# An antibody against two helices and a strand of toxin Y4kP

The surface we are looking at belongs to the bacterial toxin Y4kP. It runs from a short strand near the N terminus across two helices, where hydrophobic side chains lie among charged ones. An antibody Fv covers it with both its heavy chain (HC) and its light chain (LC). Nothing here is measured: every structure and every effect on binding is a computational prediction.

The target: MRLIWTRRYLRELDAIGVYIAERNPRAAAKVVRAIHQTTARLLSDNPHLGRSGEIEGTRELVVPGLPYIVAYRVTEEQVDIVFVQHAAREWPDDA

The starting antibody: VH: QVQLVQSGAEVKKPGSSVKVSCRASGGIGDKFALSWVRQAPGQGLEWMGGIITGLESTHYAQKFQGRVTITADASTSTAYMELSSLRSEDTAVYYCARELPLDPNSILGPYFAFGYWGQGTLVTVSS VL: AIRMTQSPSSVSASVGDRVTITCRASQSIDDDLAWYQQKPGKAPKLLIYSASTLQSGVPSRFSGSGSGTDFTLTISSLQPEDFATYYCQQDVNIDYTFGPGTKVDIK

Predicted complex (target, then binder):
Amino acid sequence: MRLIWTRRYLRELDAIGVYIAERNPRAAAKVVRAIHQTTARLLSDNPHLGRSGEIEGTRELVVPGLPYIVAYRVTEEQVDIVFVQHAAREWPDDA
Amino acid sequence: QVQLVQSGAEVKKPGSSVKVSCRASGGIGDKFALSWVRQAPGQGLEWMGGIITGLESTHYAQKFQGRVTITADASTSTAYMELSSLRSEDTAVYYCARELPLDPNSILGPYFAFGYWGQGTLVTVSS
Amino acid sequence: AIRMTQSPSSVSASVGDRVTITCRASQSIDDDLAWYQQKPGKAPKLLIYSASTLQSGVPSRFSGSGSGTDFTLTISSLQPEDFATYYCQQDVNIDYTFGPGTKVDIK
């Protein structure tokens, strides 16, 4: 299924990487790529893999092995990747 | 300053492929995000796809999925766009474009709009 | 993909006129909208991003407004060098789309 990546998701993913890179630049790049590539693989194959999200109309993928949650929406033709954040953070505003 | 320099104009026959290069200079580093946008004569702008080297990912407009391949060589700061199975309606100027200046600490290159454009490469497909 | 439309398709105006160009998105794109100017034979040039933020080096006679689905580019006092085609573009999603363009002819 086609994935559509929002600019919001990419900004938030970059912010995660920037935060980690202050202490470990190699780990930052690795974590950021892992979140993105795992999300792409899992949701391309199984768009309904995530649980119902806290924001209405969204689903949430807990990224395996990492403390990050990806919020997304499923439509008839595509999956919209809306945002990402650390699992311990307060949930962001409406997508 | 970021400068994008593209390869020269090409004349191709229907059914063939074309590969256009775009070299970034001016302190860009080996991580970048770059898109390809085309414009047929007298027509508007059309995004074809892009590459984000920091994520090792490519993205394609649905219209071009399966016909376009975007690659990059980080060691030369050069991106490539290959369009296959050319038809006459693929006659266009092909631009590479890069998003606005990055936060020095960014690892993805935040996307705010296309602030930098190559000079364009005319590809003519004629029988 | 998000469909972008523009109005008018063309306009003829005199130096000093106020010119307004509108852009509409098929769904909400918040403020993730850019405006470009393109002169014949040249690459597009970014004017405005995030709906209303003027790019460095762009004259202050250009301004942008709007959010959601309806956006406006305004040229407060048209100059001879403003003869061009203007495009809007959504960047809320990586699958970027452009409006069809508005051609501004100077009498």

Numbering is sequential along each chain, rather than by an antibody scheme. Antibody residues carry HC or LC; the rest are the target's. Each round mutates the best design so far, our working design.

## The heavy-chain loops and their neighbours

We begin with HC Y111E, in CDR-H3. The tyrosine rests against L10, and its backbone hydrogen-bonds to R7. The modelled interaction gets much weaker, and no reliable pose emerges. A charged carboxylate is probably a poor substitute for a ring beside leucine, so the tyrosine stays.

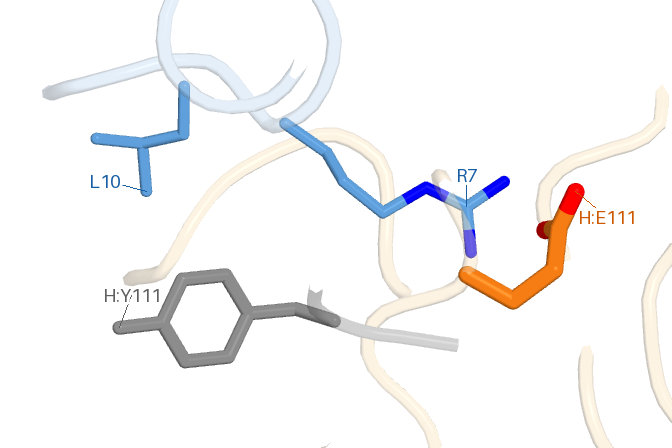
HC Y111E, overlaid on the earlier pose near R7 and L10, with the old side chain gray, the new one orange and target residues blue. Here and below, any dashes link polar atoms that lie close in one sampled model; a bond that most other predictions lack is treated as absent in the text.

Round two is HC H59V, replacing a CDR-H2 histidine that lies against W5. Computed binding is essentially unchanged. Valine only grazes W5, while HC I52 gains L10 and HC L108 loses V32. The histidine's contact seems dispensable, but the mutation is not adopted.

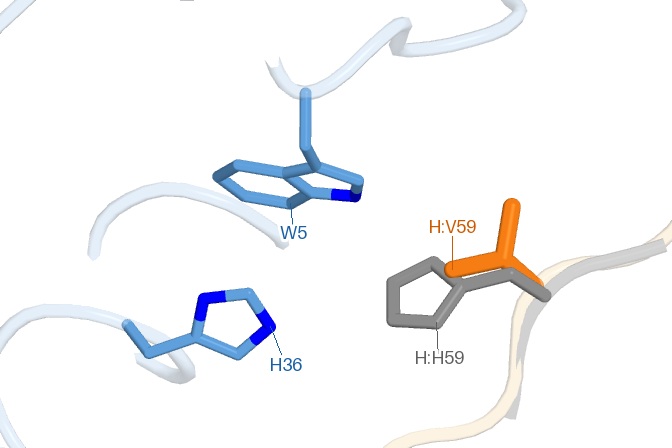
HC H59V, with W5 and H36.

Next come HC L108P, LC D91L and LC I94V together. HC L108 touches L13, D14 and V32, with a backbone hydrogen bond to D14. LC D91 forms a salt bridge with R7, and LC I94 touches W5 and L10 while pairing with W5's backbone. This variant is expected to be a far weaker binder, and its placement is uncertain. Proline has no backbone NH to donate and leucine cannot form a salt bridge, but we cannot apportion the blame.

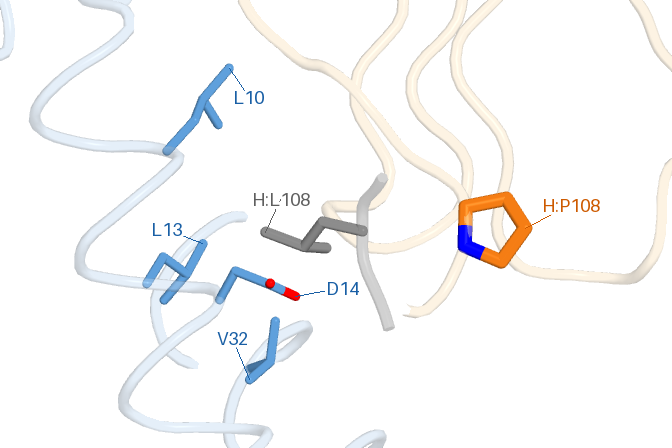
HC L108P, overlaid on the earlier pose near L10, L13, D14 and V32.

Round four combines HC E56P, HC S57F and HC I107V. The glutamate leans on R33, the serine brushes H36, and the isoleucine covers G17 and V32 while its backbone bonds to D14. Computed binding goes down. Phenylalanine reaches W5 and H36, valine trades V32 for V18, and proline merely skims Q37. Meanwhile HC L55 loses L13, V32 and Q37, suggesting that a displaced CDR-H2 outweighs the gains.

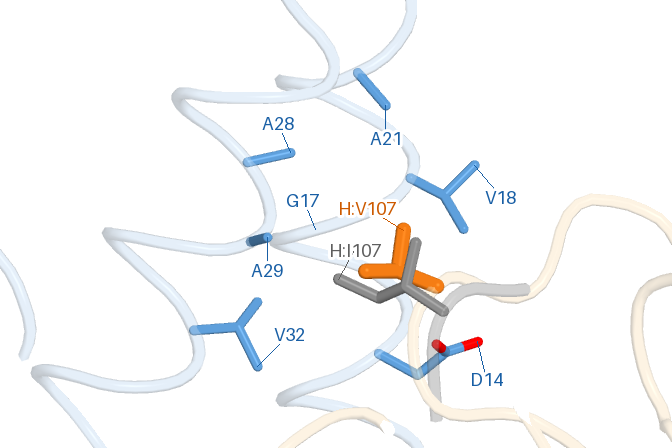
HC I107V, with D14, G17, V18, A21, A28, A29 and V32.

## The leucines facing L13 and V32

Still on the starting design, we try HC L108Y, at the leucine spanning L13, D14 and V32. The modelled interaction weakens. Tyrosine keeps D14 and V32 but misses L13. Although HC P110 gains contacts, HC S106 loses its hydrogen bond to D14, HC I107 leaves G17 and HC L55 leaves V32. The larger ring apparently unsettles its neighbours.

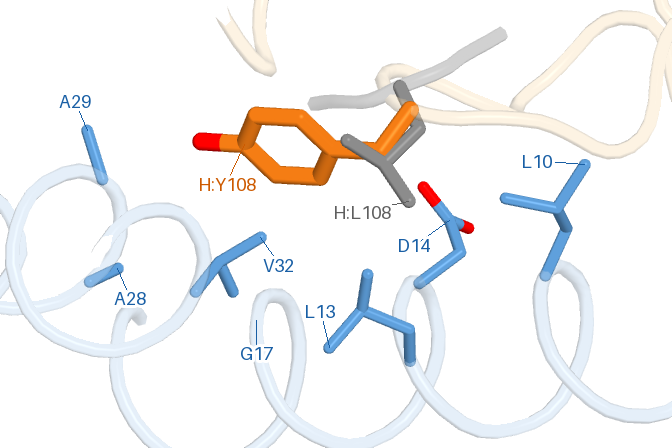
HC L108Y, with L10, L13, D14, G17, A28, A29 and V32.

Round six brings HC L55P, HC E56D and LC D95N. The leucine nestles against L13, V32 and H36, with a backbone bond to Q37; the glutamate touches R33, and the aspartate I4. Computed binding falls sharply, leaving no trustworthy pose. Proline may distort the loop and remove hydrophobic cover, though the other mutations could contribute.

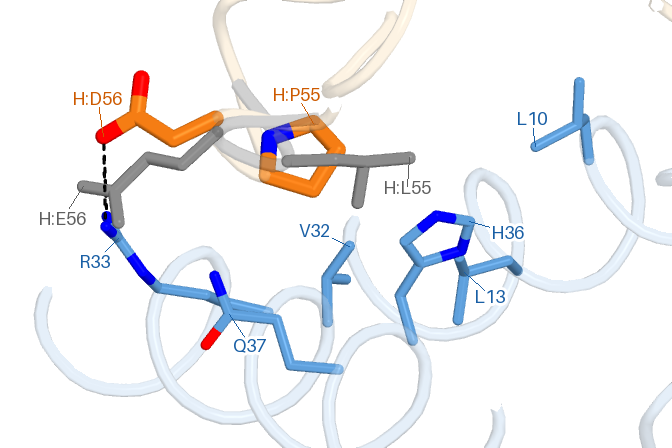
HC L55P and HC E56D, with L10, L13, V32, R33, H36 and Q37.

HC L108H again replaces the leucine over L13, D14 and V32. We get what is expected to be a much weaker binder, without a dependable pose. A flat, polar imidazole probably fits this hydrophobic spot badly.

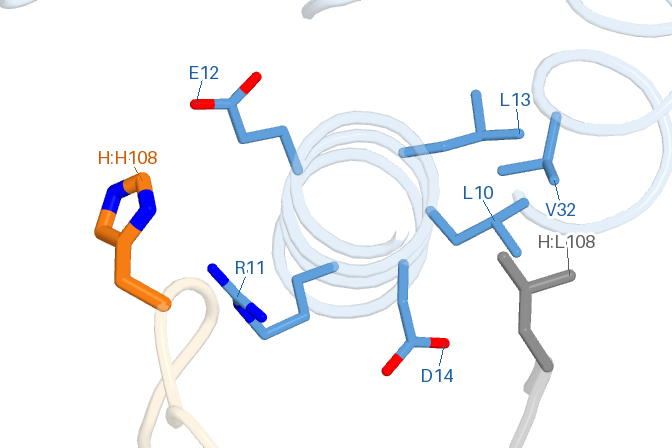
HC L108H, overlaid on the earlier pose near L10, R11, E12, L13, D14 and V32.

Now HC L55F changes only the leucine against L13, V32 and H36. The modelled interaction becomes far weaker, and the antibody cannot be placed with confidence. Phenylalanine is hydrophobic too, so shape likely matters here. None of the mutations so far is kept.

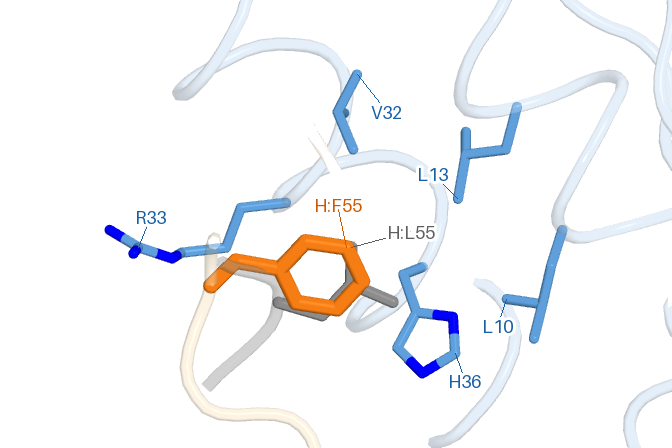
HC L55F, with L10, L13, V32, R33 and H36.

## The strand edge and the first helix

Round nine is LC I94T, in CDR-L3, where isoleucine pairs with W5's backbone and touches W5 and L10. Computed binding goes up. Threonine preserves the pairing and W5 packing, and its hydroxyl adds a hydrogen bond to W5's backbone, a plausible source of the gain. HC I52 takes over L10, HC E56 bonds to Q37, and HC S57 settles against H36. This becomes the working design.

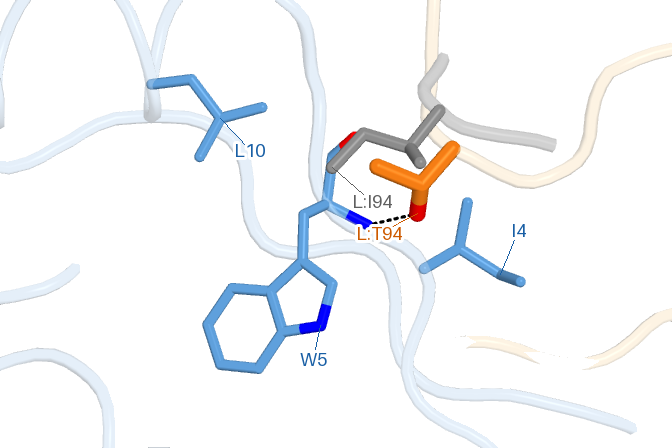
LC I94T, with I4, W5 and L10.

HC F112W enlarges a ring that now only brushes R7. The modelled interaction holds about level. Tryptophan makes equally little contact, so the extra bulk seems to buy nothing, and we leave it behind.

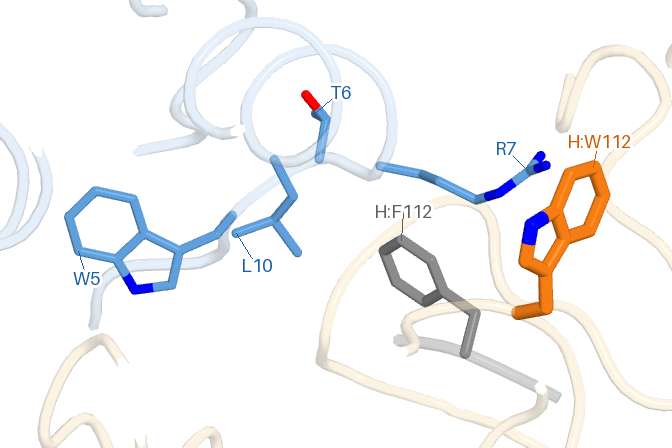
HC F112W, with W5, T6, R7 and L10.

Round eleven joins HC Y111W, LC N93H and LC D95I. The tyrosine touches L10, both light-chain residues touch I4, and the aspartate forms a salt bridge with R2. The result is expected to be a weaker binder and is dropped. Tryptophan spreads over L10, R11 and D14, with a backbone bond to R7, and I4 stays covered. But the R2 salt bridge and the LC T94 hydroxyl bond disappear, which may explain the decline.

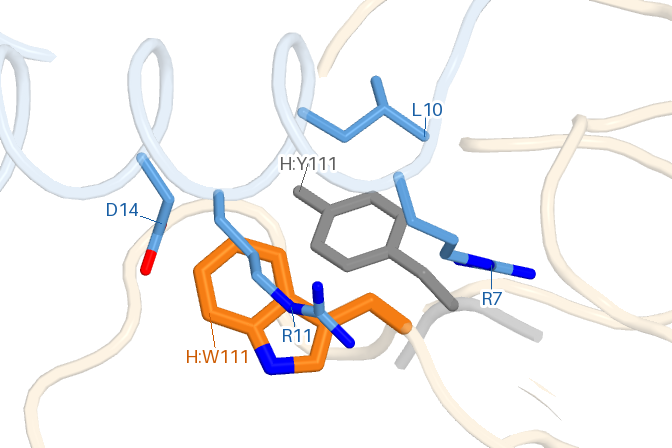
HC Y111W, with R7, L10, R11 and D14.

With HC I107F, we replace an isoleucine currently on G17 and V18, its backbone bonded to D14. Computed binding hardly moves. The ring keeps all this and adds A21, A28, A29 and V32, so the contacts alone do not explain the result. Isoleucine stays.

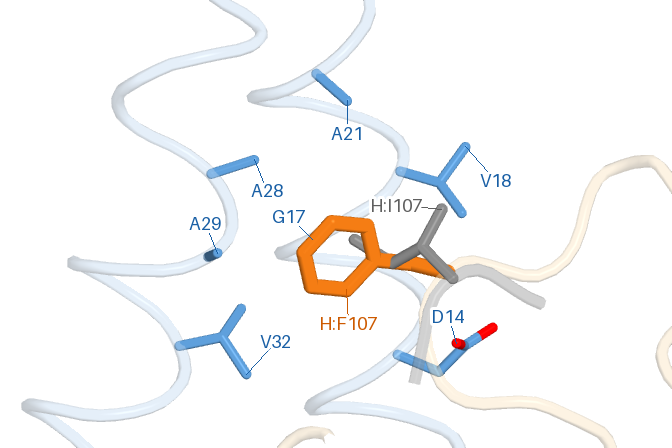
HC I107F, with D14, G17, V18, A21, A28, A29 and V32.

HC L108N puts an amide where leucine meets L13, D14 and V32. The modelled interaction weakens greatly, with no credible pose, and the mutation is discarded. Asparagine is close to leucine in size, so taken with the earlier substitutions, this suggests the site needs both hydrophobicity and the appropriate shape.

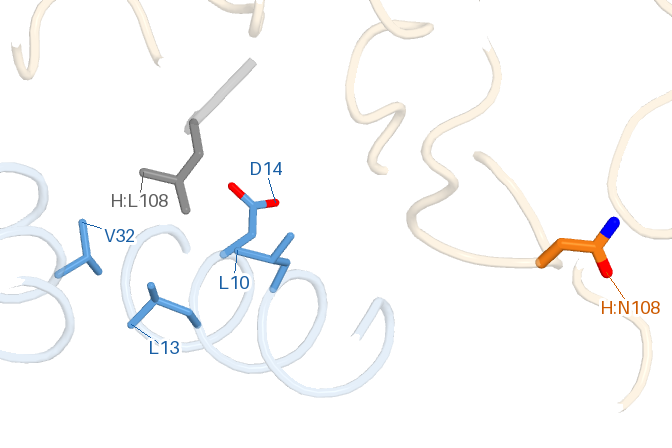
HC L108N, overlaid on the earlier pose near L10, L13, D14 and V32.

## Around R33, R7 and R2

Round fourteen is HC G54V, at a CDR-H2 glycine that scarcely reaches R33. This one is expected to be a stronger binder. The valine's backbone hydrogen-bonds to R33, while HC L108 gains L10 and HC Y111 gains R11. Because the new bond uses the backbone, valine may help by steadying the loop. It joins LC I94T in the working design.

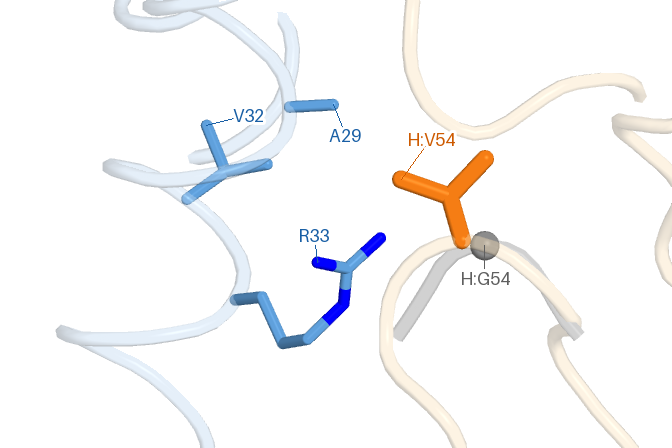
HC G54V, with A29, V32 and R33.

Next we combine HC Y111W, LC D32N and LC T94V. The tyrosine now touches R7 and R11 and bonds to R7 through its backbone, the aspartate skims both arginines, and the threonine holds W5. Computed binding stays about the same. Tryptophan covers L10, R11 and D14, and asparagine hydrogen-bonds to R7, but the bonds from the tyrosine backbone and threonine hydroxyl go, as does the HC S57 contact with H36. Gains and losses may cancel, and we keep the working design.

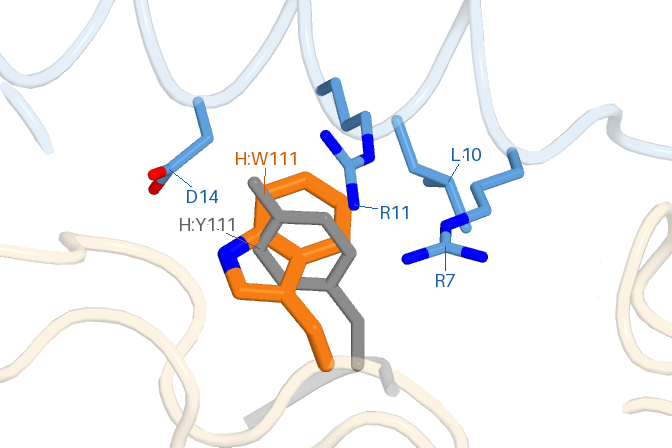
HC Y111W, with R7, L10, R11 and D14.

Round sixteen brings HC P110T, HC F112G and LC D95E. The proline has no consistent target contact, the phenylalanine now rests on R7, and the aspartate touches I4 and pairs with R2. The modelled interaction gets stronger. Threonine hydrogen-bonds to R7 and touches L10, glycine barely meets R7, and glutamate preserves the aspartate's contacts. HC Y111 loses R11, and LC D91 loses its R7 salt bridge. The threonine's contacts are a tempting explanation, but no variant isolates them. All three mutations are kept.

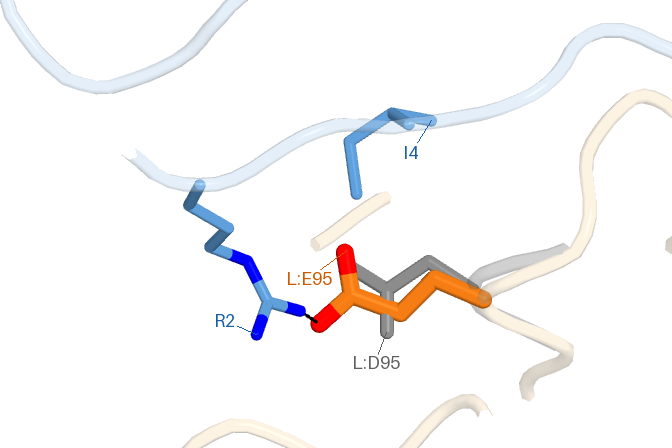
LC D95E, with R2 and I4.

## The whole interface

That design is the best overall, carrying HC G54V, HC P110T, HC F112G, LC I94T and LC D95E. It is expected to be a much stronger binder than the start, and its predicted interface is confident.

Its sequence: VH: QVQLVQSGAEVKKPGSSVKVSCRASGGIGDKFALSWVRQAPGQGLEWMGGIITVLESTHYAQKFQGRVTITADASTSTAYMELSSLRSEDTAVYYCARELPLDPNSILGTYGAFGYWGQGTLVTVSS VL: AIRMTQSPSSVSASVGDRVTITCRASQSIDDDLAWYQQKPGKAPKLLIYSASTLQSGVPSRFSGSGSGTDFTLTISSLQPEDFATYYCQQDVNTEYTFGPGTKVDIK

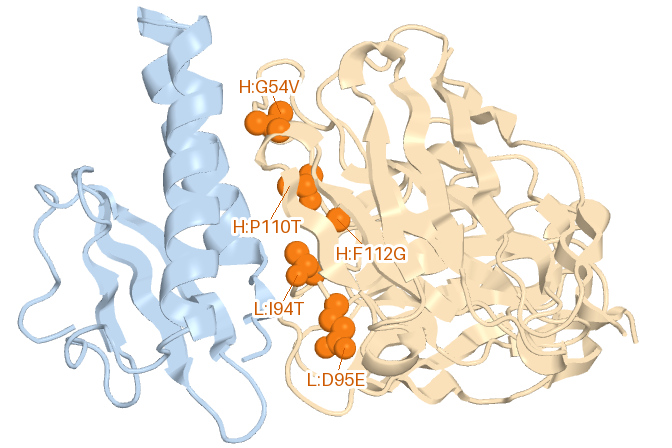
The final complex, with the target pale blue, the antibody pale orange and the side chains that differ from the start as orange spheres.

So what does this target want? The predictions favor leucines at HC 55 and HC 108, covering the hydrophobic patch around L10, L13 and V32. Around them, HC S106 and the CDR-H3 backbone hydrogen-bond to D14, while CDR-H2, with valine at HC 54, holds R33 and Q37. Along the strand, they favor backbone pairing with CDR-L3 and a threonine hydroxyl at LC 94. With evidence only from combined mutations, they also lean toward an acid at LC 95 for R2 and threonine at HC 110 for R7.

They argue against rings or polar side chains at HC 108, phenylalanine at HC 55, glutamate at HC 111 and, less certainly, prolines at HC 55, 56 and 108. Larger rings at HC 107 and HC 112 are tolerated but bring no predicted gain. What the predictions favor is a close hydrophobic fit ringed by well-placed hydrogen bonds.